A minibinder against a nucleoid-associated protein, one round at a time

The target is a nucleoid-associated protein from Rhodopirellula sp.; the sequence used may be one domain of it. The binder is an 89-residue minibinder. Here are both chains.

Target: MFKGLGNLGNIASMVGALQQLPDKMQELNERMKSERVNASSGCGTVHVSMNGVGHVEEVKIAGDLTGENLEHAIRDATNAAGAAAKQLYAEAMGQMARDMDLNLPGIDNILTNLTGGS
Starting binder: LKFIRKQVENFLEKVEELIETPEQQRKYEKGKKKLLKQMDKFEAEEEKLKKEGASEQALLDLIEKALETVILMQMTMYYKVFMKGAPDN

Predicted complex (target, then binder):
Amino acid sequence: MFKGLGNLGNIASMVGALQQLPDKMQELNERMKSERVNASSGCGTVHVSMNGVGHVEEVKIAGDLTGENLEHAIRDATNAAGAAAKQLYAEAMGQMARDMDLNLPGIDNILTNLTGGS
Amino acid sequence: LKFIRKQVENFLEKVEELIETPEQQRKYEKGKKKLLKQMDKFEAEEEKLKKEGASEQALLDLIEKALETVILMQMTMYYKVFMKGAPDN
Repeated sequence: MFKGLGNLGNIASMVGALQQLPDKMQELNERMKSERVNASSGCGTVHVSMNGVGHVEEVKIAGDLTGENLEHAIRDATNAAGAAAKQLYAEAMGQMARDMDLNLPGIDNILTNLTGGS
Repeated sequence: LKFIRKQVENFLEKVEELIETPEQQRKYEKGKKKLLKQMDKFEAEEEKLKKEGASEQALLDLIEKALETVILMQMTMYYKVFMKGAPDN
């Protein structure tokens, strides 16, 4: 009759989490919209500010770069800011799962894939 | 599994309310299809196990696996819909 004692605790935690997840994800997403990440090009000339859902908030160019060098610097800074935003969001999702007492096998692999794996 | 499907449907409804762009709608539709297809698979497996006279523990193992899978799929879907530049894996 009484079997799977180890399952029941985990199942109970996940049932609670599943019920809360829509609201928890919305709260997390709204928090990410208010978060900021910043990145600069390797040369330091271009600075990009982005929020936690990947919206570019500000671009500043503090040097004399022109042409192809400026284009590369903008790409570098933007890509770096994007990577930071994805990492920030993924870390927040992981922390949310831990706060909900979830033990989800494979969550780290999922979060790594969402950030682009790099 | 009826409870899990009900929660999946509730999740989908709430996500749909927050969609603002055609790109988000497209990602939502893709994720919705995957999630409902996965629920169909779990429900078919449940019926197979019941037909075979599987133990209560086997049914609990399926429920645990379904919960783990659905929670991860819902988190992934939410991220992909609302995070700009998210990978399309």

Nothing here was tested at the bench: the structures, and every verdict on binding, come from a model's predictions.

The site is mostly helical and rather greasy. The target's Leu8, Ile11, Met14, Leu18 and Leu21 offer hydrophobic surface, as do its Met93, Leu104 and Ile107. Polar and charged groups edge it, among them the target's Asn7, Asp23, Gln26, Asn29 and Tyr89. The binder answers with its first helix, its long third helix and the loops at its two ends. Leu60, Leu67, Ile71, Leu72 and Met75 of the third helix face the greasy surface, while the binder's Lys14 pairs with the target's Asp23.

Each round makes two replacements in the incumbent, the best design so far. The starting binder is the first incumbent.

Problem: Would the Leu72→Lys, Met83→Phe variant be preferred over the incumbent for engaging the target?
Solution: No, the incumbent is predicted to bind better. Leu72, on the third helix, packs against the target's Leu104 and Ile107; Lys72 keeps Leu104, swaps Ile107 for Ile110 and hydrogen-bonds to the backbone of Pro105. In the end loop, Phe83 adds the target's Gly52 and Tyr89 to Met83's contacts. Nearby, though, the binder's Tyr79 loses Met93 and its Lys80 loses Leu114, which may be part of the cost.

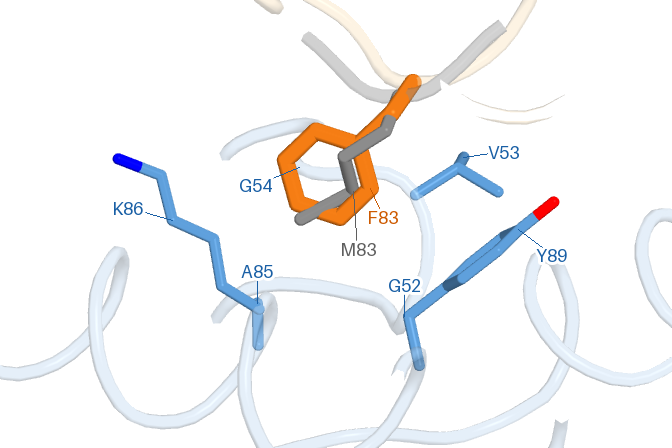
Met83→Phe, old side chain gray and new one orange, with target residues including Val53, Lys86 and Tyr89 in blue. Each close-up shows one of several predicted models, with close polar atoms joined by dashes; only those that persist from model to model count as bonds in the text.

Problem: Is binding better after Ile4→Val and Phe82→Trp, or not?
Solution: Not; the prediction is worse. Ile4, in the first loop, packs on the target's Leu18, and the smaller Val4 hardly reaches it. At the end of the third helix, Trp82 gains packing on the target's Asn29. Its neighbor Met83 drops the target's Gly54 and Ala85 and picks up Tyr89, perhaps because the bulky tryptophan crowds it. The pair leaves the blame unassigned.

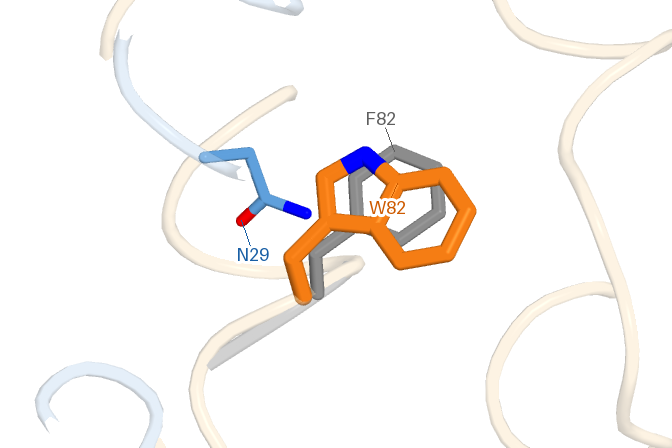
Phe82→Trp beside the target's Asn29.

Problem: What do Ile4→Asp and Tyr78→Asn do to affinity for the target?
Solution: They raise it, the model predicts, and this variant becomes the incumbent. Asp4 makes no lasting contact with the target, so Ile4's packing on Leu18 is gone. Tyr78, on the third helix, packs on the target's Met25 and Asn29; Asn78 keeps Met25 and hydrogen-bonds to Asn29 and Tyr89. A small polar side chain plausibly suits those two partners, but the contacts don't show which replacement brings the gain.

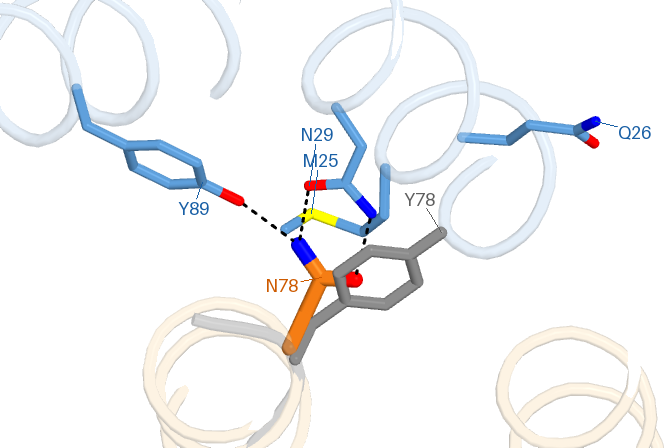
Tyr78→Asn near the target's Met25, Asn29 and Tyr89.

Problem: Would Asp61→Asn with Tyr79→Phe disrupt binding to the target?
Solution: No, predicted binding looks undisturbed, and the incumbent stays. Asn61 keeps the hydrogen bond to the target's Asn7 that Asp61 makes. Tyr79 packs on the target's Tyr89 and Leu114 and hydrogen-bonds to Leu114's backbone. Phe79 has no hydroxyl and loses that bond, but adds packing on Lys86 and Met93, a trade that may come out even.

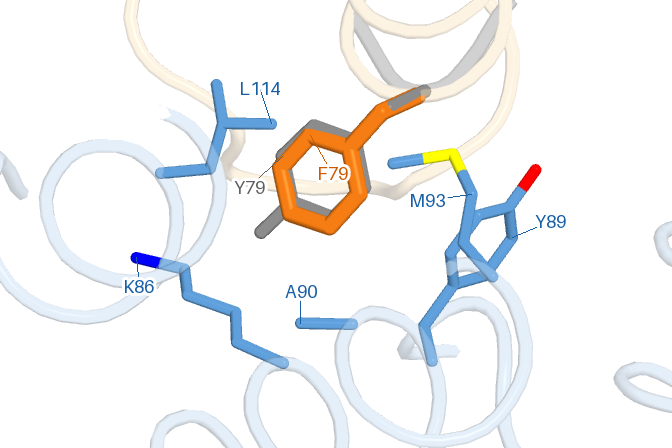
Tyr79→Phe among the target's Lys86, Tyr89, Met93 and Leu114.

Problem: Would the Glu20→Ala, Leu72→Ile variant be preferred over the incumbent?
Solution: Neither is predicted to bind better. Glu20 sits in a loop and only grazes the target's Lys33, so Ala20 gives up little. Ile72 still packs on the target's Leu104 and exchanges Ile107 for Ile110. Leucine and isoleucine are alike in size and greasiness, which probably explains the tie.

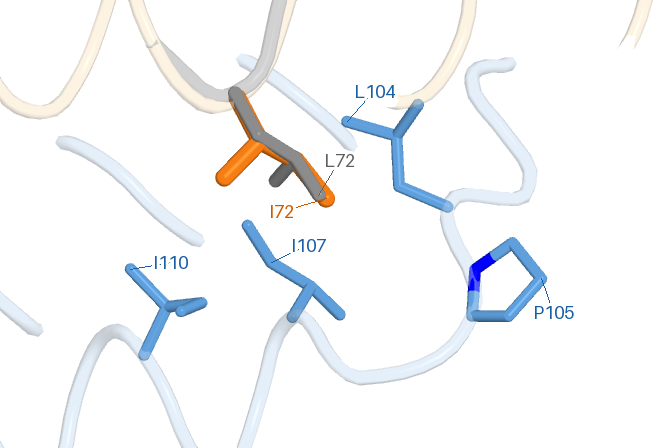
Leu72→Ile near the target's Leu104, Ile107 and Ile110.

Problem: Is binding better after Glu64→Lys and Tyr79→Thr, or not?
Solution: Not better; the prediction is unchanged. Glu64, on the third helix, hydrogen-bonds to the target's Asn7 and Asn10. Lys64 loses both bonds but packs on Ile11 and Met14. Thr79 gives up the bond to Leu114's backbone and still packs on Tyr89 and Leu114. The new packing may make up for the lost hydrogen bonds.

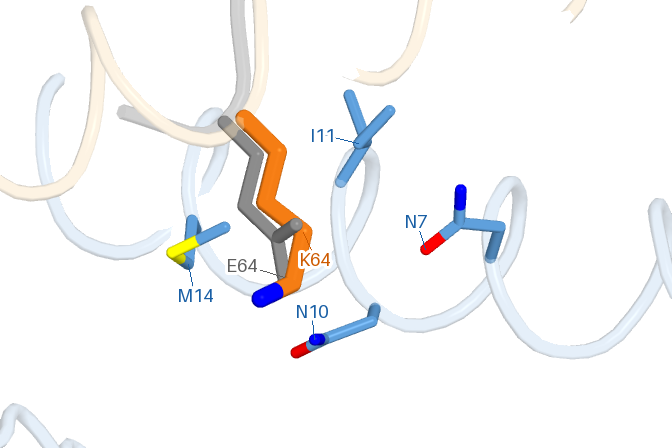
Glu64→Lys facing the target's Asn7, Asn10, Ile11 and Met14.

Problem: What do Leu1→Ile and Gln74→Trp do to affinity for the target?
Solution: They leave it unchanged, by prediction. Ile1 moves its packing from the target's Ala12 to Leu8 and Ile11. On the third helix, Trp74 holds on to the target's Leu21 and spreads to Pro22 and Met25. Meanwhile the binder's Lys14 loses its salt bridge to Asp23 and its hydrogen bond to Gln26, which could cancel the added greasy contact.

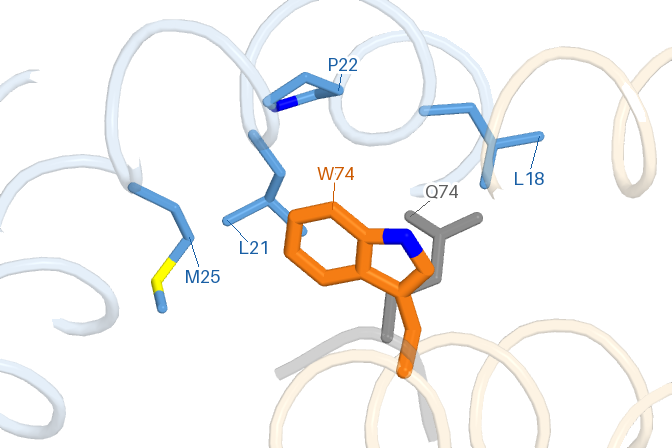
Gln74→Trp against the target's Leu21, Pro22 and Met25.

Problem: Would Leu18→Phe with Leu72→Lys disrupt binding to the target?
Solution: No, it is predicted to hold level with the incumbent. Phe18, on the first helix, packs on the target's Gln26 just as Leu18 does. Lys72 again touches Leu104 and Ile110 and hydrogen-bonds to Pro105's backbone. Lysine's long chain can lie on greasy surface while its charged end finds a polar partner, which may be why it is tolerated here.

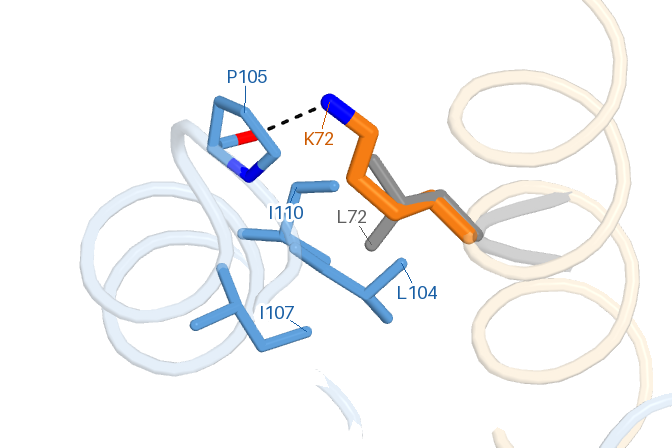
Leu72→Lys near the target's Leu104, Pro105, Ile107 and Ile110.

Problem: Would the Thr76→Ser, Phe82→Asn variant be preferred over the incumbent?
Solution: No preference either way is predicted. Ser76, like Thr76, only skims the target's Ile110 and Leu114. Phe82 packs on the target's Asn29; Asn82 hydrogen-bonds to Asn29 and Tyr89 and also touches Val53. At the other end, the binder's Leu1 and Phe3 lose contacts with Ala12 and Leu18, which may offset the new bonds.

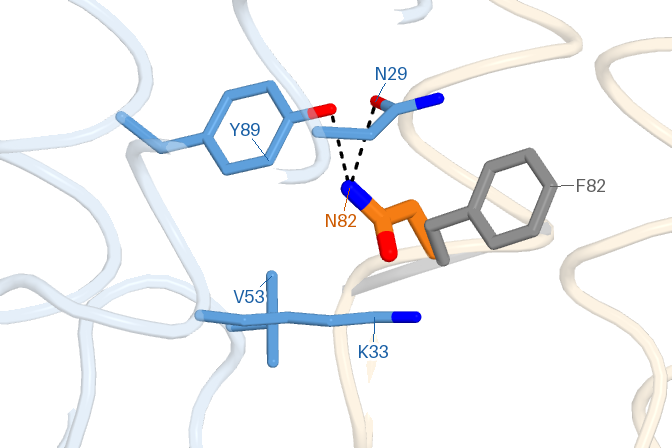
Phe82→Asn near the target's Asn29, Val53 and Tyr89.

Problem: Is binding better after Asn78→Phe and Met83→Phe, or not?
Solution: Not better, and not worse: the model sees no change. Phe78 gives up the hydrogen bonds to the target's Asn29 and Tyr89 and packs on Met25 and Asn29 instead. Phe83 keeps the target's Val53, Lys86 and Tyr89 and adds Gly52, Gly54 and Ala85. Wider aromatic packing seems to stand in for the lost hydrogen bonds.

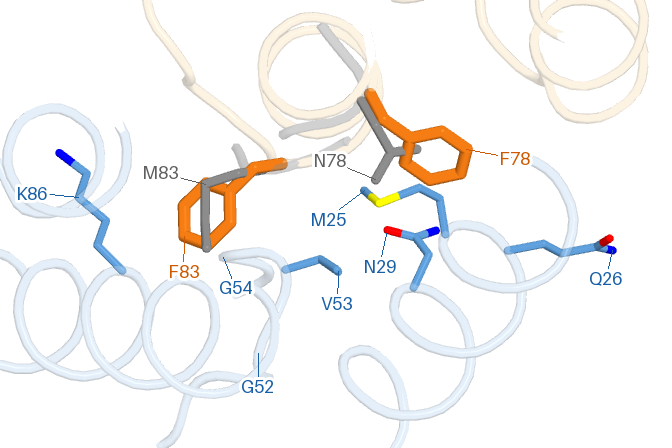
Asn78→Phe and Met83→Phe, with the target's Met25, Asn29, Val53 and Lys86.

Problem: What do Glu20→Leu and Met75→Phe do to affinity for the target?
Solution: Predicted affinity stays where it was. Leu20 has no steady contact. On the third helix, Met75 packs on the target's Leu21, Met25 and Met93; Phe75 keeps all three and reaches Met96, Ala97, Leu102 and Ile107. So much extra greasy contact might be expected to help, and the contacts don't explain why it doesn't.

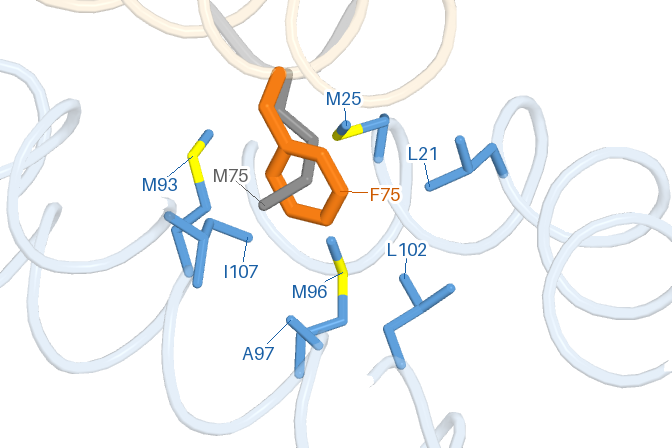
Met75→Phe among the target's Leu21, Met93, Met96, Leu102 and Ile107.

Problem: Would Leu67→Tyr with Met75→Ile disrupt binding to the target?
Solution: Yes, binding is predicted to be worse. Tyr67 keeps Leu67's packing on the target's Ile11, Met14 and Val15 and adds Leu18. The shorter Ile75 keeps Met25 and Met93 but loses Leu21. The polar hydroxyl that Tyr67 brings to a greasy patch may cost something, though the two replacements can't be told apart.

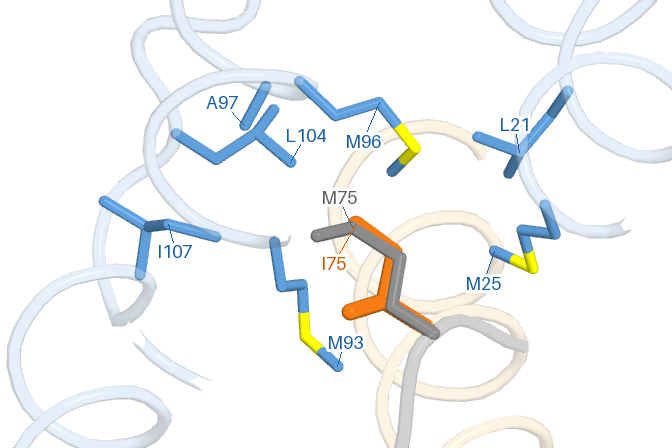
Met75→Ile near the target's Leu21, Met25 and Met93.

Problem: Would the Glu68→Gln, Phe82→Gly variant be preferred over the incumbent?
Solution: Neither is predicted to bind better. Gln68, on the third helix, keeps the target's Met14 and Pro105 and adds Leu104. Gly82 has no side chain, so the packing on the target's Asn29 disappears. That this costs nothing suggests Phe82 contributes little.

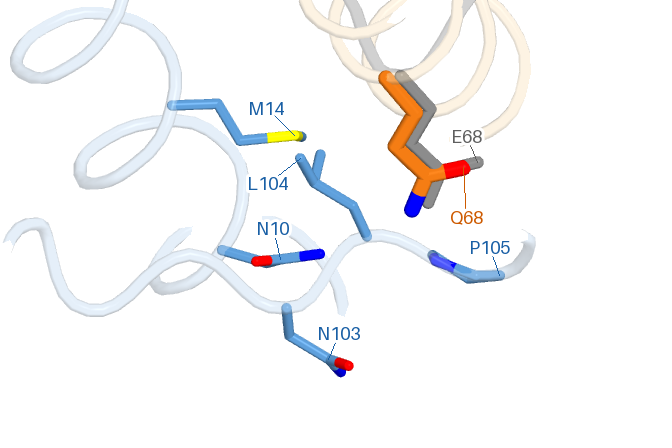
Glu68→Gln near the target's Met14, Leu104 and Pro105.

Problem: Is binding better after Asn78→Phe and Tyr79→His, or not?
Solution: Not better; it is predicted to be the same. Phe78 once more trades hydrogen bonds for packing on the target's Met25 and Asn29. His79 keeps Tyr89 and Leu114 but not the bond to Leu114's backbone. Since the packing survives, that bond may matter little.

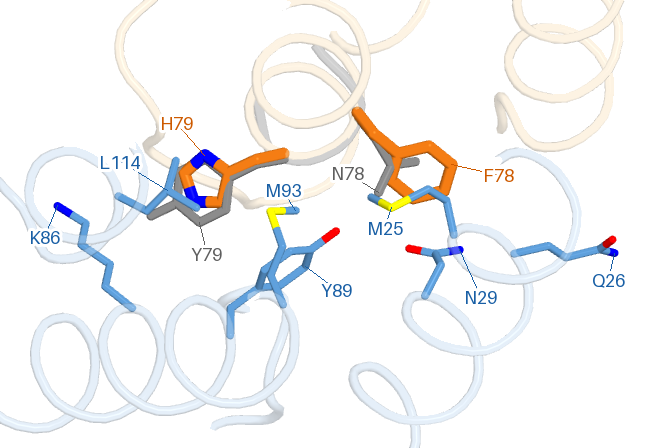
Asn78→Phe and Tyr79→His, with the target's Met25, Asn29, Tyr89 and Leu114.

Problem: What do Glu68→Val and Ile71→Met do to affinity for the target?
Solution: Nothing noticeable, according to the model. Val68 holds the target's Met14 and Pro105 and gains Leu104. Met71, longer than Ile71, keeps Met14, Leu102 and Leu104 and extends to Leu18 and Leu21. Elsewhere the binder's Leu60 loses Leu8 and its Gln74 loses Leu21, so gains and losses may balance.

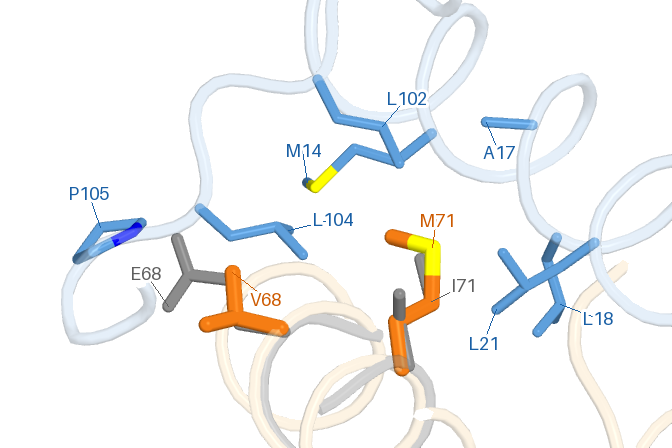
Glu68→Val and Ile71→Met among the target's Met14, Leu18, Leu21 and Leu104.

Problem: Would Leu18→Lys with Tyr79→Thr disrupt binding to the target?
Solution: No, it is predicted to enhance binding, and this variant becomes the incumbent. Lys18 packs on the target's Gln26, as Leu18 does, and a charged side chain probably sits more comfortably beside that polar residue. Thr79 keeps Tyr89 and Leu114 without the bond to Leu114's backbone. Tyr79→Thr showed no gain alongside Glu64→Lys, but the credit still can't be divided.

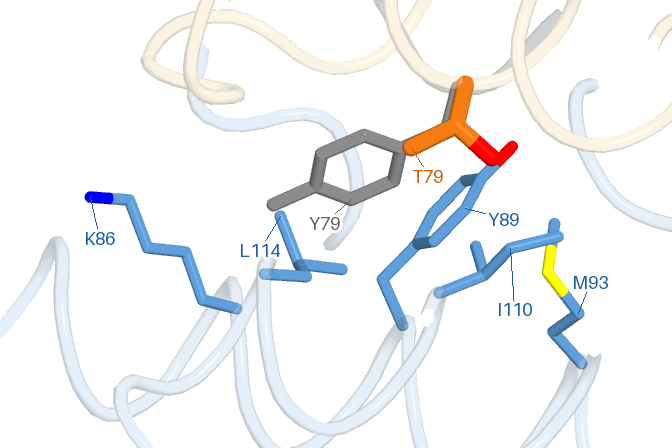
Tyr79→Thr near the target's Tyr89 and Leu114.

Problem: Would the Thr76→Trp, Lys84→Asn variant be preferred over the incumbent?
Solution: No; the two are predicted to bind alike. Trp76 turns a glancing touch into packing on the target's Ile110, Asn113 and Leu114. In the end loop, Asn84 keeps both the backbone-to-backbone hydrogen bond with Val53 and the packing on Gly54. Why the tryptophan's added contact brings no gain is unclear.

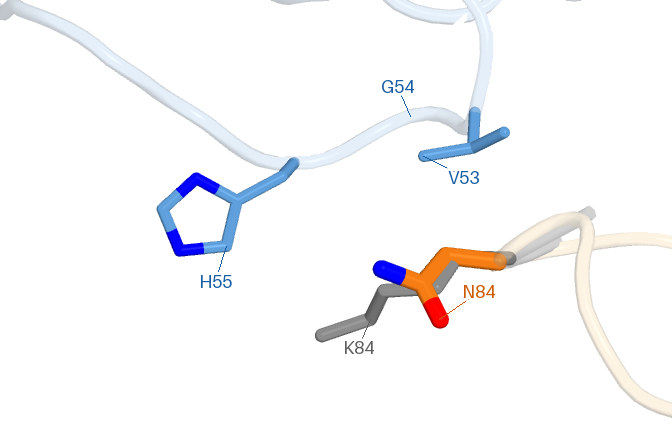
Lys84→Asn beside the target's Val53 and Gly54.

Problem: Is binding better after Gln57→Phe and Asp61→Glu, or not?
Solution: Not better; no change is predicted. Gln57, at the start of the third helix, hydrogen-bonds to the target's Asn7 and to Gly4's backbone. Phe57 can't make those side-chain bonds and packs on Lys3 instead. Glu61, like Asp61, barely meets Asn7. New contacts from the binder's Leu60 to Asn7 and Glu64 to Asn10 may compensate.

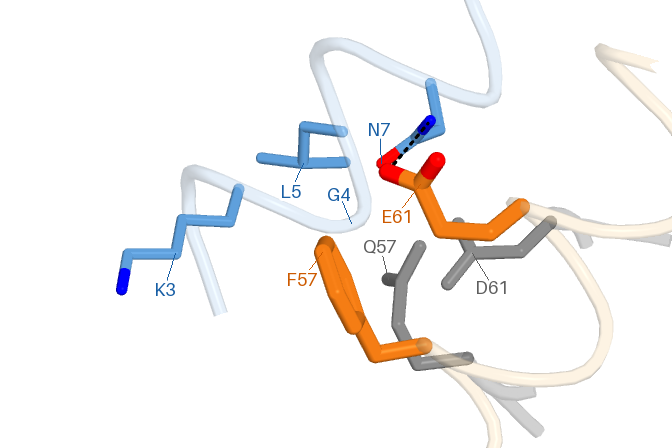
Gln57→Phe and Asp61→Glu near the target's Lys3, Gly4 and Asn7.

Problem: What do Leu60→Phe and Lys84→Leu do to affinity for the target?
Solution: They leave it unchanged, the model predicts. Phe60 packs on the target's Leu8 and Ile11, exactly as Leu60 does. Leu84 keeps the backbone pairing with Val53 and adds side-chain contact with Val53 and His55. The backbone pairing probably matters more here than the side chain.

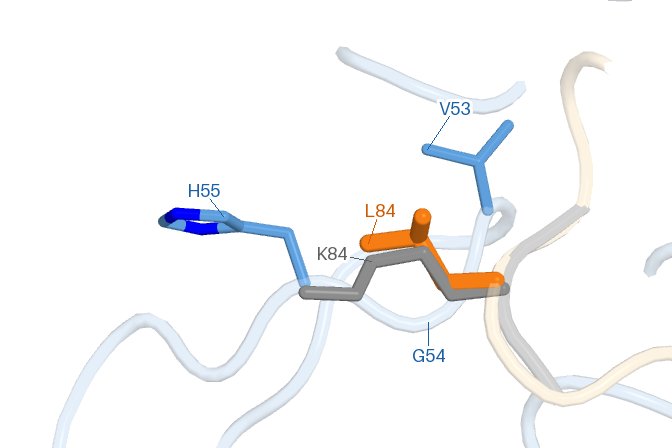
Lys84→Leu beside the target's Val53, Gly54 and His55.

The overall best is therefore the variant with Ile4→Asp, Tyr78→Asn, Leu18→Lys and Tyr79→Thr, predicted to bind far better than the starting binder.

Final binder: LKFDRKQVENFLEKVEEKIETPEQQRKYEKGKKKLLKQMDKFEAEEEKLKKEGASEQALLDLIEKALETVILMQMTMNTKVFMKGAPDN

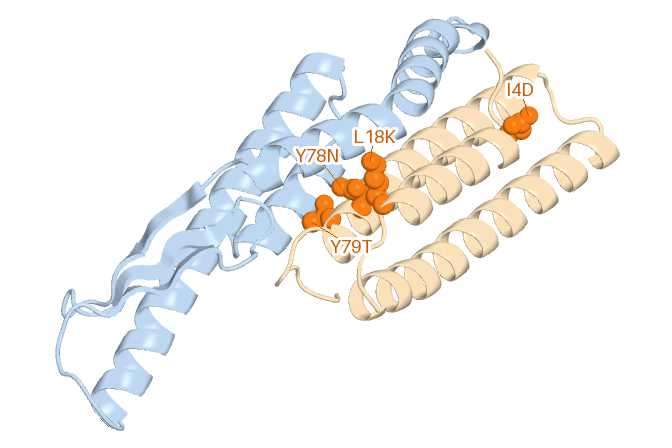
The whole final complex, target pale blue and binder pale orange, with the side chains that differ from the start as orange spheres.

What does this target want from a binder? The predictions favor a third helix with a greasy face. Positions 60, 67, 71, 72 and 75 carry it, against the target's Leu8, Ile11, Met14, Leu104 and Ile107. Large hydrophobic side chains fit there: phenylalanine is tolerated at 60 and 75, methionine at 71 and isoleucine at 72. More contact at these positions did not raise predicted affinity.

Polar character pays at the edges, with some doubt. Lysine at 18, beside the target's Gln26, and asparagine at 78, beside Asn29 and Tyr89, both belong to improved pairs, yet phenylalanine at 78 does as well as asparagine. Aspartate at 4 also came with a gain, though it touches nothing. Position 79 accepts threonine, phenylalanine or histidine, all of which keep the packing on Tyr89 and Leu114. Positions 20, 68, 76 and 84 tolerate varied side chains. Lys14's salt bridge to the target's Asp23 looks sensible, but position 14 was never varied.

Three pairs are best avoided: lysine at 72 with phenylalanine at 83, valine at 4 with tryptophan at 82, and tyrosine at 67 with isoleucine at 75. The first two substitutions were each tolerated in other company, so the caution there attaches to the pair.